Editing an antibody against a DUF6883 protein

The target is a DUF6883 domain-containing protein from an unclassified Synechococcales cyanobacterium, and the sequence here may be just one domain of it.

Target sequence: MYLQNAIIEPRKLGGYLLDLDHPQGMGKCIYLMRAGFRPEEPEVLEQAILRLVASVEAVYDGEDSGRFFYSVTGPIYGPLNVVGAKTIWEMNNDEPRLYDFRFVTLKPRQRWK

The binder is an antibody Fv, numbered sequentially along each chain.

Starting design: VH: QVQLQESGPGLVAPSQSLSITCTVSGFPLKNFGVNWVRQPPGKGLEWLGMIDYDDTELYNSALKSRLSISKDNSKSQVFLKMNSLHTDDTARYYCARMKDDAFDYWGQGTTLTVSS VL: DIVLTQSPASLSASVGETVTITCRASGNVRDRLAWYQQKQGKSPQLLVYYATNLADGVPSRFSGSGSGTQYSLKINSLQPEDFGSYYCQHSQSLPYTFGGGTKLEIK

In silico complex, binder last:
């Protein structure tokens, strides 16, 4: 299934994935900057992640007390290079008609090259 | 339900080592980091360190020489080890899940008393 | 290390009152600030993350505000179950640190 309502909180972009000062995100920032993503342009990364989500089917990745997790793995096309990533998404089942898929994390996948 | 539960020795002598186990359930340990926090009796909270989903270990630099954090994803367990205990290490020890840069679920804590 | 200074250290208030607890950081924590409630003998519970976001299941009478180095937790219309200790905590840089706490007593 393709994720339909993928939401990436802006803080996850500029304050995590593209933040060299974030203790857990610094390594991901270095990885993504090799593809040409820049902290000053978080929207470029956002569109690249959403493009991946639109082009690759999600895989069920477990559940946690009525919260369901999905992963989308594939290429992230940057301004300078392509890098591989596995993105993890949480389905919010509190929505009665539509499911929101909220970005959890990105895991580098160096073999995707 | 997300749950974390600490288990430890309760009472240890000075200079010995501590080993505390955090058993988690209701979330995939492969996708979340787990943090260790302690609280001495009647005092505030002190962050000790964490292990992230990818086995990255981060430590409070004041304690790093004495601490080791590890995990076993297949057992849903995170381990805290601390060497060279002092009476000042007497505290309640918590494990907590990290999500959105905050500790959204905590265990009940386990009390460690370091005394002769 | 970023030091978090909470004020007041303690306060007493009546049910139905509104109280505000403040947290001042020694450096910019870029909204990576959480608030916890700890009842006596219990583990901490998350109230607010990212300075302003209410955690799941937390009553709407709680709210967080602030930016940079100045943050606040506001509790509208205090209830008897709100007494206890409150801690701010930052995750901007290592080590993560907590404020010294605020003890809230209800008359």
């Amino acid at each position: 299934m393709y994720l339909q309502n993928a939401i990436i909180e802006p803080r996850k972009l500029g304050g995590y994935l593209l933040d060299l000062d974030h203790p857990q995100g610094m390594g991901k920032c270095i990885y993504l900057m090799r593809a040409g993503f820049r902290p000053e342009e978080p929207e470029v990364l956002e569109q690249a992640i959403l493009r991946l989500v639109a082009s690759v089917e999600a895989v069920y990745d477990g559940e946690d007390s009525g919260r369901f997790f999905y992963s989308v793995t594939g290429p992230i096309y940057g301004p300078l290079n392509v890098v591989g990533a596995k993105t993890i998404w949480e389905m919010n089942n509190d929505e009665p008609r539509l499911y929101d898929f909220r970005f959890v994390t990105l895991k580098p996948r160096q073999r995707w090259k | 339900q997300v749950q974390l539960q600490e288990s430890g020795p309760g009472l240890v002598a000075p200079s010995q080592s501590l080993s505390i186990t955090c058993t988690v359930s209701g979330f995939p340990l492969k996708n979340f980091g787990v943090n260790w926090v302690r609280q001495p009796p009647g005092k505030g909270l002190e962050w000790l360190g964490m292990i992230d989903y990818d086995d990255t270990e981060l430590y409070n630099s004041a304690l790093k020489s004495r601490l080791s954090i590890s995990k076993d994803n297949s057992k849903s367990q995170v381990f805290l080890k601390m060497n060279s205990l002092h009476t000042d290490d007497t505290a309640r020890y918590y494990c907590a899940r990290m999500k959105d840069d905050a500790f959204d679920y905590w265990g009940q804590g386990t009390t460690l008393t370091v005394s002769s | 290390d970023i030091v978090l200074t909470q004020s007041p250290a303690s306060l007493s208030a009546s049910v139905g009152e509104t109280v505000t607890i403040t947290c001042r950081a020694s450096g910019n924590v870029r909204d990576r600030l959480a608030w916890y409630q700890q009842k006596q003998g219990k583990s901490p519970q998350l109230l607010v993350y990212y300075a302003t976001n209410l955690a799941d299941g937390v009553p709407s009478r709680f709210s967080g505000s602030g930016s940079g180095t100045q943050y606040s937790l506001k509790i509208n219309s205090l209830q008897p179950e709100d007494f206890g200790s409150y801690y701010c905590q930052h995750s901007q840089s290592l080590p993560y640190t907590f404020g010294g706490g605020t003890k809230l007593e209800i008359k």

The site on the target spans helix residues such as R11, K12 and K28, a loop carrying D19, H22, P23 and Q24, and strands bearing D61, R67, F69, E90 and K107. Every structure and binding outcome here comes from computer prediction, and none is measured. Each mutant is built on, and compared with, the best design so far, called the working design. Binder residues are marked heavy-chain or light-chain, and unmarked residues are the target's.

Is the mutant with heavy-chain F32N/M50I and light-chain L94E worse at binding than the working design? Yes, it is predicted to be far worse, with no reliable placement on the target. Heavy-chain F32 in CDR-H1 rests against F69, light-chain L94 in CDR-L3 rests against P23, and heavy-chain M50 only grazes Q24. Putting polar groups on the nonpolar patches plausibly costs packing, though no single edit can be blamed.

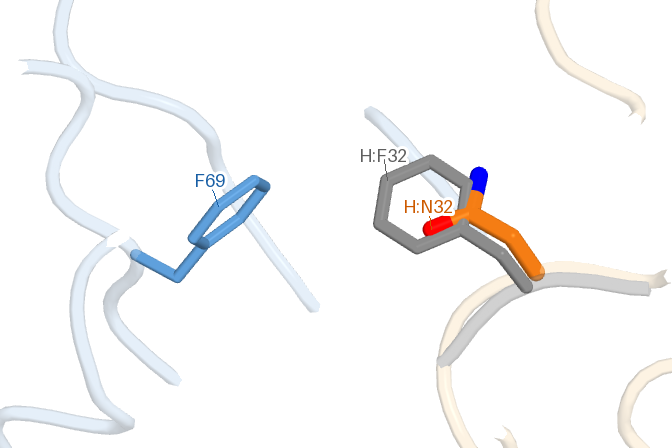
Heavy-chain F32N near target F69, overlaid on the earlier pose, with the old side chain gray, the new one orange and target residues blue. Dashes in these pictures mark polar contacts in a single prediction; the text goes by what most predictions agree on, which may be fewer bonds.

Suppose someone swaps in light-chain D56N. Would that be an upgrade for binding? No, the prediction is more of a wash. This CDR-L2 aspartate forms a salt bridge with R67, while the similarly shaped but neutral asparagine hardly reaches it. The bridge seems to add little, and the edit is not kept.

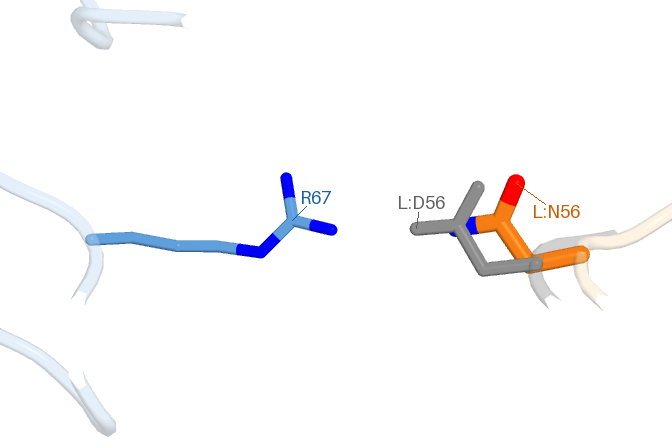
Light-chain D56N beside target R67.

Does the mutant with heavy-chain N31F/D100N and light-chain R32F retain less affinity than the working design? Yes, it is predicted to retain far less, and its pose is uncertain. The edits remove the side chains that hydrogen bond to K107 (heavy-chain N31), pair with K12 (heavy-chain D100), and engage D19 and the G15 backbone (light-chain R32). Any relief from neutralizing heavy-chain D100 near the acidic E9 appears to be outweighed.

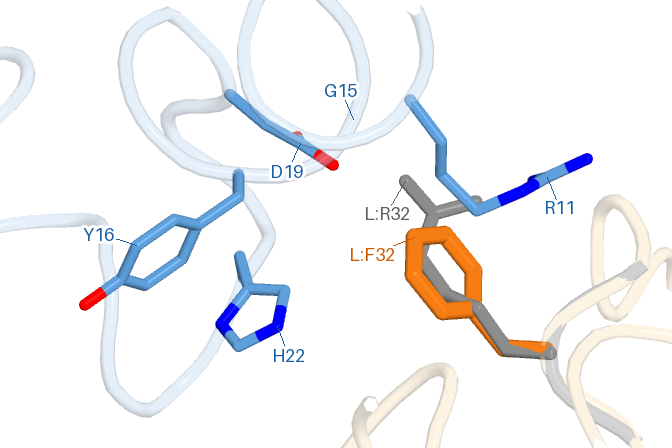
Light-chain R32F overlaid on the earlier pose, with target R11, G15, Y16, D19 and H22.

Is heavy-chain K99Y worse at binding than the working design? No, it is predicted to be better. The CDR-H3 lysine pairs with E90 but lies near the positive R67. Tyrosine keeps hold of E90 through a hydrogen bond and lays its ring against R67, F69 and V104, so it probably gains packing while shedding repulsion. Elsewhere, heavy-chain D104 gains a salt bridge to R67 and heavy-chain D52 a hydrogen bond to Q24. This mutant becomes the working design.

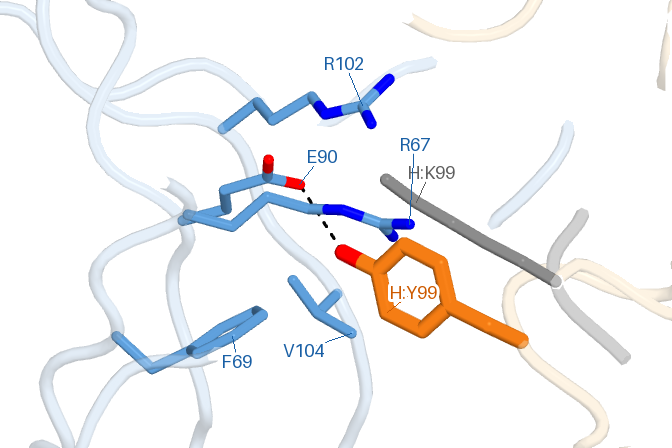
Heavy-chain K99Y among target R67, F69, E90, R102 and V104.

Suppose we make heavy-chain D101E with light-chain R30E/Y96H. Would that be an upgrade? No, a large predicted downgrade, with no dependable pose. In the working design, heavy-chain D101 hydrogen bonds to H22, light-chain R30 pairs with D19, and light-chain Y96 hydrogen bonds to Q24. Reversing the charge opposite D19 could cause repulsion, and the longer heavy-chain acid might overshoot H22, but these effects cannot be separated.

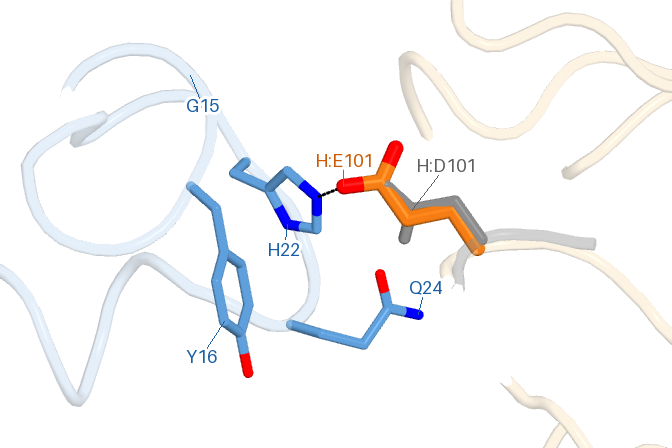
Heavy-chain D101E with target G15, Y16, H22 and Q24.

Does the mutant with heavy-chain Y99F/Y105F and light-chain Y50I retain less affinity? Yes, far less is predicted. Without its hydroxyl, heavy-chain F99 cannot bond to E90, and its packing shrinks to V104. Heavy-chain F105 likewise gives up a hydrogen bond to S65, while light-chain I50 still leans on R11 as the tyrosine does. The missing hydroxyls are the likeliest cause, though neither loss is tested alone.

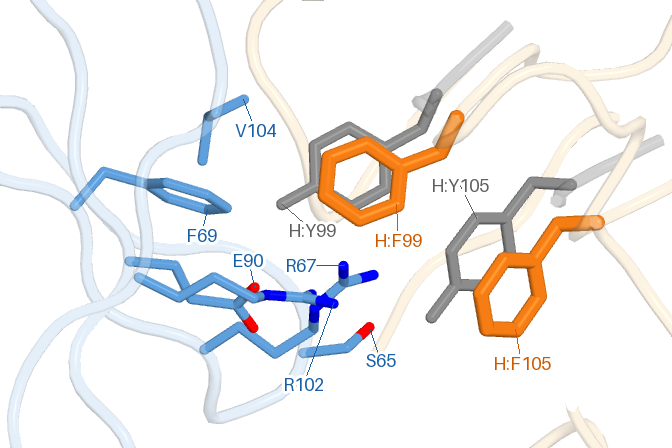
Heavy-chain Y99F/Y105F with target S65, R67, F69, E90, R102 and V104.

Is the mutant with heavy-chain G26A and light-chain R32G/Y96F worse at binding? No, it is computed to be comparable, and the working design stays. Light-chain G32 gives up the arginine's hold on G15, D19 and H22. Light-chain F96 trades a hydrogen bond to Q24 for packing on P23, and heavy-chain position 26 skims E63 and D64 either way. The arginine thus looks dispensable despite its contacts, unless the other edits make up for it.

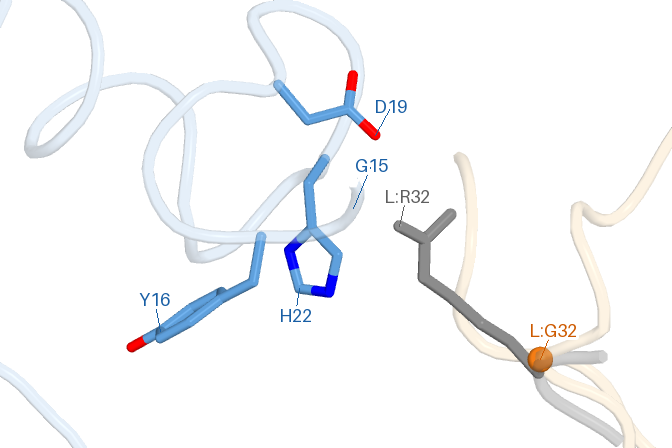
Light-chain R32G with target G15, Y16, D19 and H22.

Suppose someone swaps in heavy-chain D101K. Would binding improve? No, this is a large predicted downgrade, and the antibody has no convincing pose. The short CDR-H3 aspartate hydrogen bonds to H22, and lysine replaces it with a long, positive side chain. Since this edit stands alone, the position is clearly sensitive. Together with the earlier glutamate mutant, it suggests that both charge and length may matter.

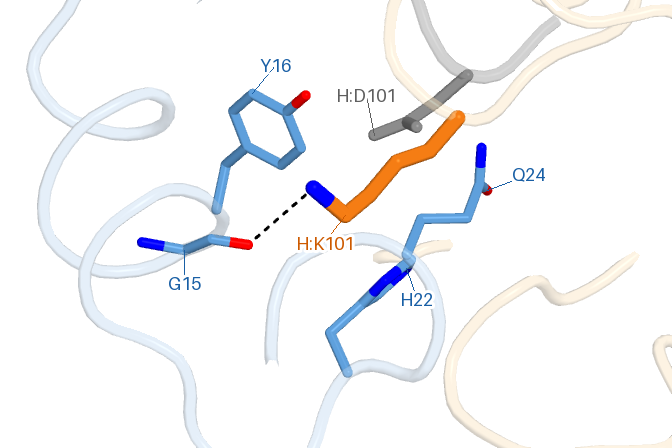
Heavy-chain D101K with target G15, Y16, H22 and Q24.

Does light-chain D56S retain less affinity than the working design? No, it is predicted to retain about the same. The small serine loses the salt bridge to R67 and makes no lasting contact. This agrees with the asparagine result: the bridge appears optional, perhaps because water competes for it. The edit is not carried forward.

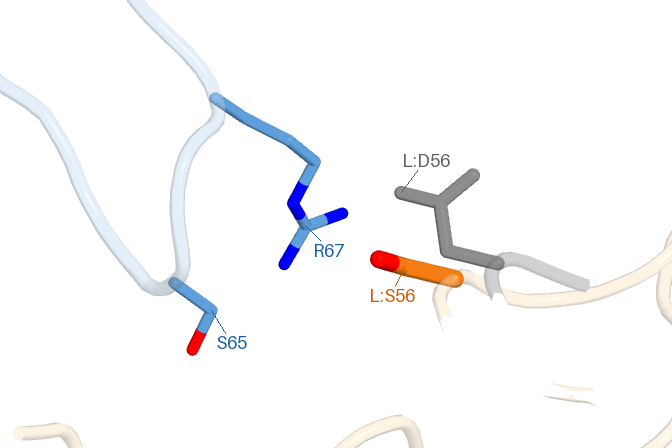
Light-chain D56S near target S65 and R67.

Is light-chain S91G worse at binding? Yes, it is predicted to be worse. This CDR-L3 serine only brushes P23, so losing that touch explains little. However, heavy-chain M50, D52 and M98 all lose their contacts with Q24, even as heavy-chain K30 gains a backbone hydrogen bond to K107. A flexible glycine may unsettle the loops that cradle Q24.

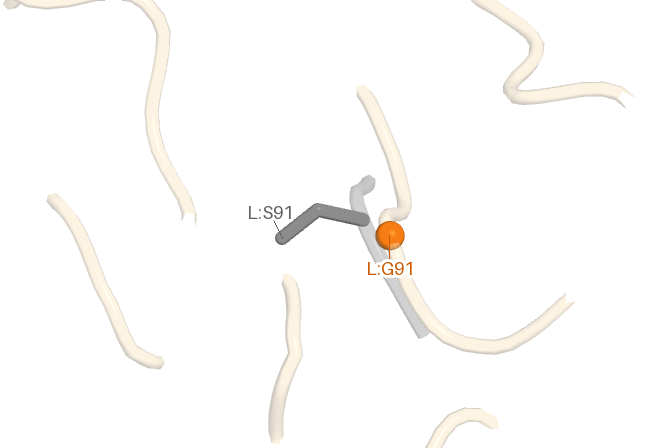
Close-up of light-chain S91G, with no target residue near enough to draw.

Suppose we introduce heavy-chain D52Y/L58V/D104L. Would that be an upgrade? No, the prediction is a steep downgrade with no trustworthy pose. Heavy-chain D52 hydrogen bonds to Q24, heavy-chain D104 pairs with R67, and heavy-chain L58 lies only lightly against P23 and Q24. A bulky ring may crowd Q24, and leucine cannot answer an arginine's charge, but each edit's share is unknown.

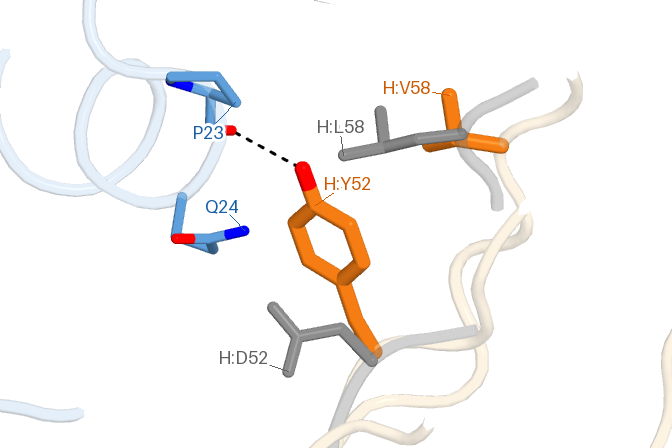
Heavy-chain D52Y/L58V beside target P23 and Q24.

Does the mutant with heavy-chain D52E/Y53D and light-chain R32Y retain less affinity? Yes, far less in the prediction, and no clear pose emerges. The edits lengthen the acid that bonds to Q24, remove a ring lying on K107, and replace the arginine facing G15 and D19. Glycine is tolerated at light-chain position 32, while both mutants with an aromatic there fare poorly, so crowding is possible. The accompanying edits leave that in doubt.

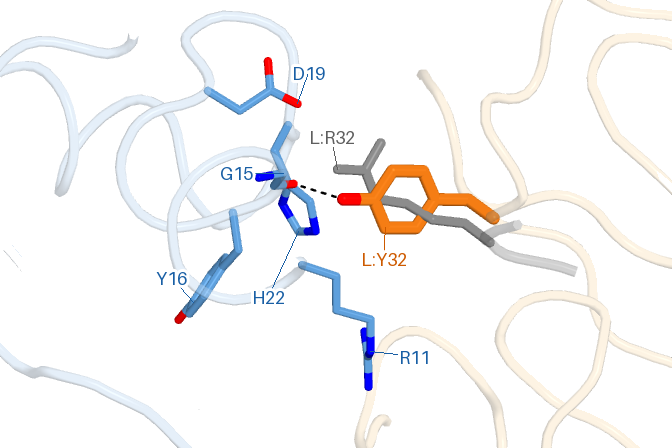
Light-chain R32Y with target R11, G15, Y16, D19 and H22.

Is heavy-chain K30E/Y53D/T56D worse at binding than the working design? No, it is predicted to be better. Heavy-chain D53 in CDR-H2 exchanges the tyrosine's packing on K107 for a salt bridge to K28 and a hydrogen bond to T105, and heavy-chain D54 now pairs with K28 too. Heavy-chain E30 bonds to K107 through the backbone, where the lysine only grazes it, although its charge sits near the acidic D61. Heavy-chain position 56 makes no lasting contact either way.

Added negative charge plausibly suits this lysine-bearing patch, but the credit is shared. Heavy-chain Y53D is also in the previous mutant, whose poor result therefore probably involves its other edits. All three edits enter the working design.

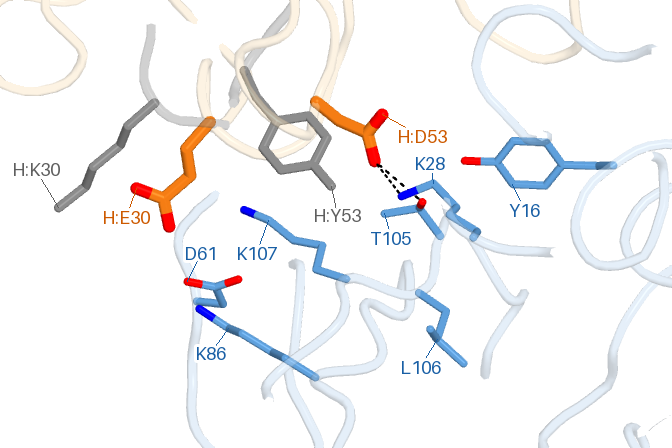
Heavy-chain K30E/Y53D with target Y16, K28, D61, K86, T105, L106 and K107.

Suppose someone makes heavy-chain D54L/Y99E with light-chain Q92F. Would that be an upgrade? No, a predicted downgrade. Heavy-chain L54 packs against K28 and K107 but forfeits the salt bridge to K28. Heavy-chain E99 pairs with K12 and R102, leaving behind the tyrosine's contacts with E90 and V104. Light-chain position 92 only skims D21 and P23 before and after. The new salt bridges apparently do not repay what is lost.

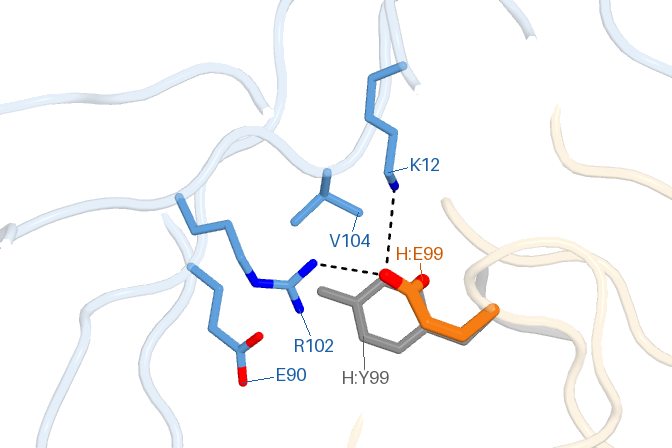
Heavy-chain Y99E with target K12, E90, R102 and V104.

Does heavy-chain D53E/D56T/Y99K retain less affinity than the working design? No, it is predicted to hold more. The longer heavy-chain E53 keeps the links to K28 and T105, adds a hydrogen bond to Y16 and packs along K107. The other edits restore starting residues. Heavy-chain T56 stays clear of the target, while heavy-chain K99 pairs with E90 and rests on F69, despite the nearby positive R67 and R102.

Since tyrosine beats lysine at heavy-chain position 99 when tested alone, the glutamate's reach is the likelier source of the gain, though it is not isolated. This mutant becomes the working design.

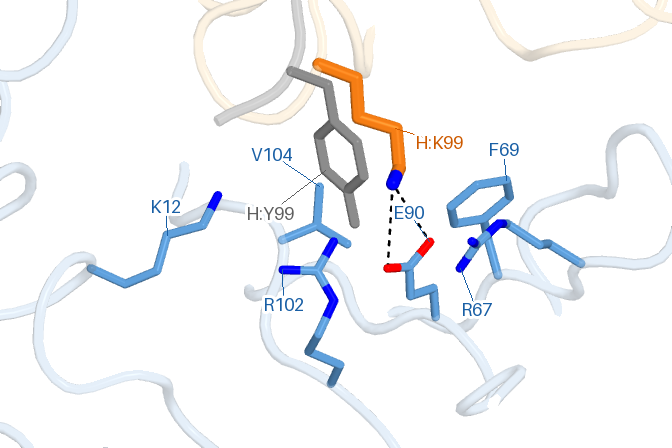
Heavy-chain Y99K with target K12, R67, F69, E90, R102 and V104.

Is the mutant with heavy-chain F27V/N31Q and light-chain Y96D worse at binding? Yes, it is predicted to be far worse. Light-chain D96 loses the ring's packing on P23. Heavy-chain Q31 engages D61 more extensively than the asparagine but leaves I88. Heavy-chain position 27 has no lasting target contact either way, although its ring may support CDR-H1. Lost packing is a plausible cause, with no one edit singled out.

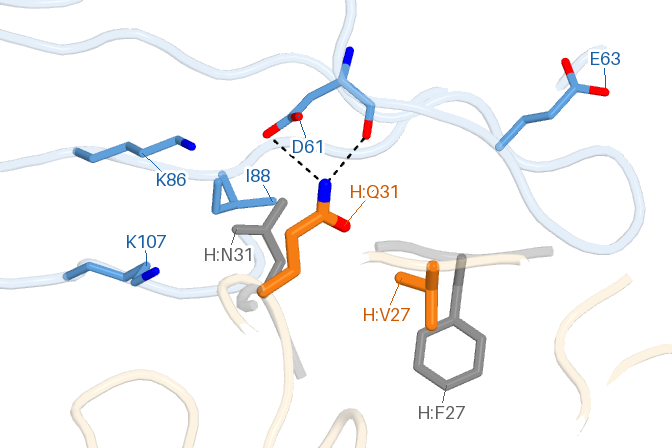
Heavy-chain F27V/N31Q with target D61, E63, K86, I88 and K107.

The best design overall is therefore the working design left by heavy-chain D53E/D56T/Y99K. It differs from the start only by heavy-chain K30E/Y53E, yet is predicted to bind far better, with a confidently modelled interface.

Final design: VH: QVQLQESGPGLVAPSQSLSITCTVSGFPLENFGVNWVRQPPGKGLEWLGMIDEDDTELYNSALKSRLSISKDNSKSQVFLKMNSLHTDDTARYYCARMKDDAFDYWGQGTTLTVSS VL: DIVLTQSPASLSASVGETVTITCRASGNVRDRLAWYQQKQGKSPQLLVYYATNLADGVPSRFSGSGSGTQYSLKINSLQPEDFGSYYCQHSQSLPYTFGGGTKLEIK

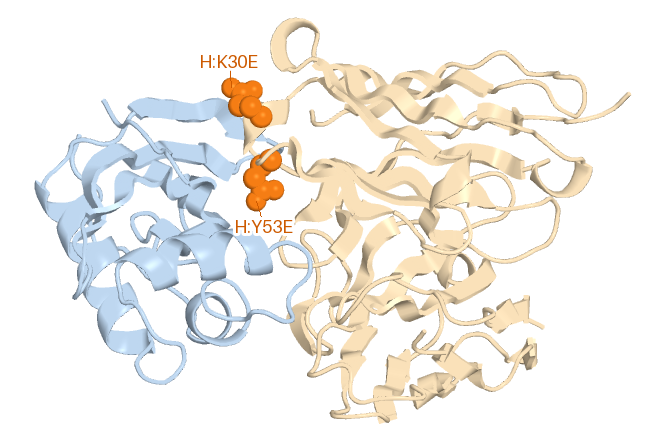
The whole final complex, with the target pale blue, the binder pale orange and side chains that differ from the start as orange spheres.

For this target, the predictions favor acids at heavy-chain positions 53 and 54 facing K28, with glutamate at 53 reaching Y16 and T105, accompanied by heavy-chain E30. They favor keeping heavy-chain D101 against H22 and light-chain S91 near P23, and giving heavy-chain position 99 a partner for E90, either tyrosine or lysine. Evidence from combined edits also favors nonpolar packing from heavy-chain F32 on F69 and from light-chain L94 and an aromatic at light-chain 96 on P23, along with heavy-chain D100 facing K12. The salt bridge from light-chain D56 looks optional.

The clearest edits to avoid are heavy-chain D101K and light-chain S91G. With less certainty, the predictions also disfavor aromatics at light-chain position 32, larger side chains at heavy-chain position 52, acids facing D19 or P23, and removing the hydroxyls that meet E90 and S65.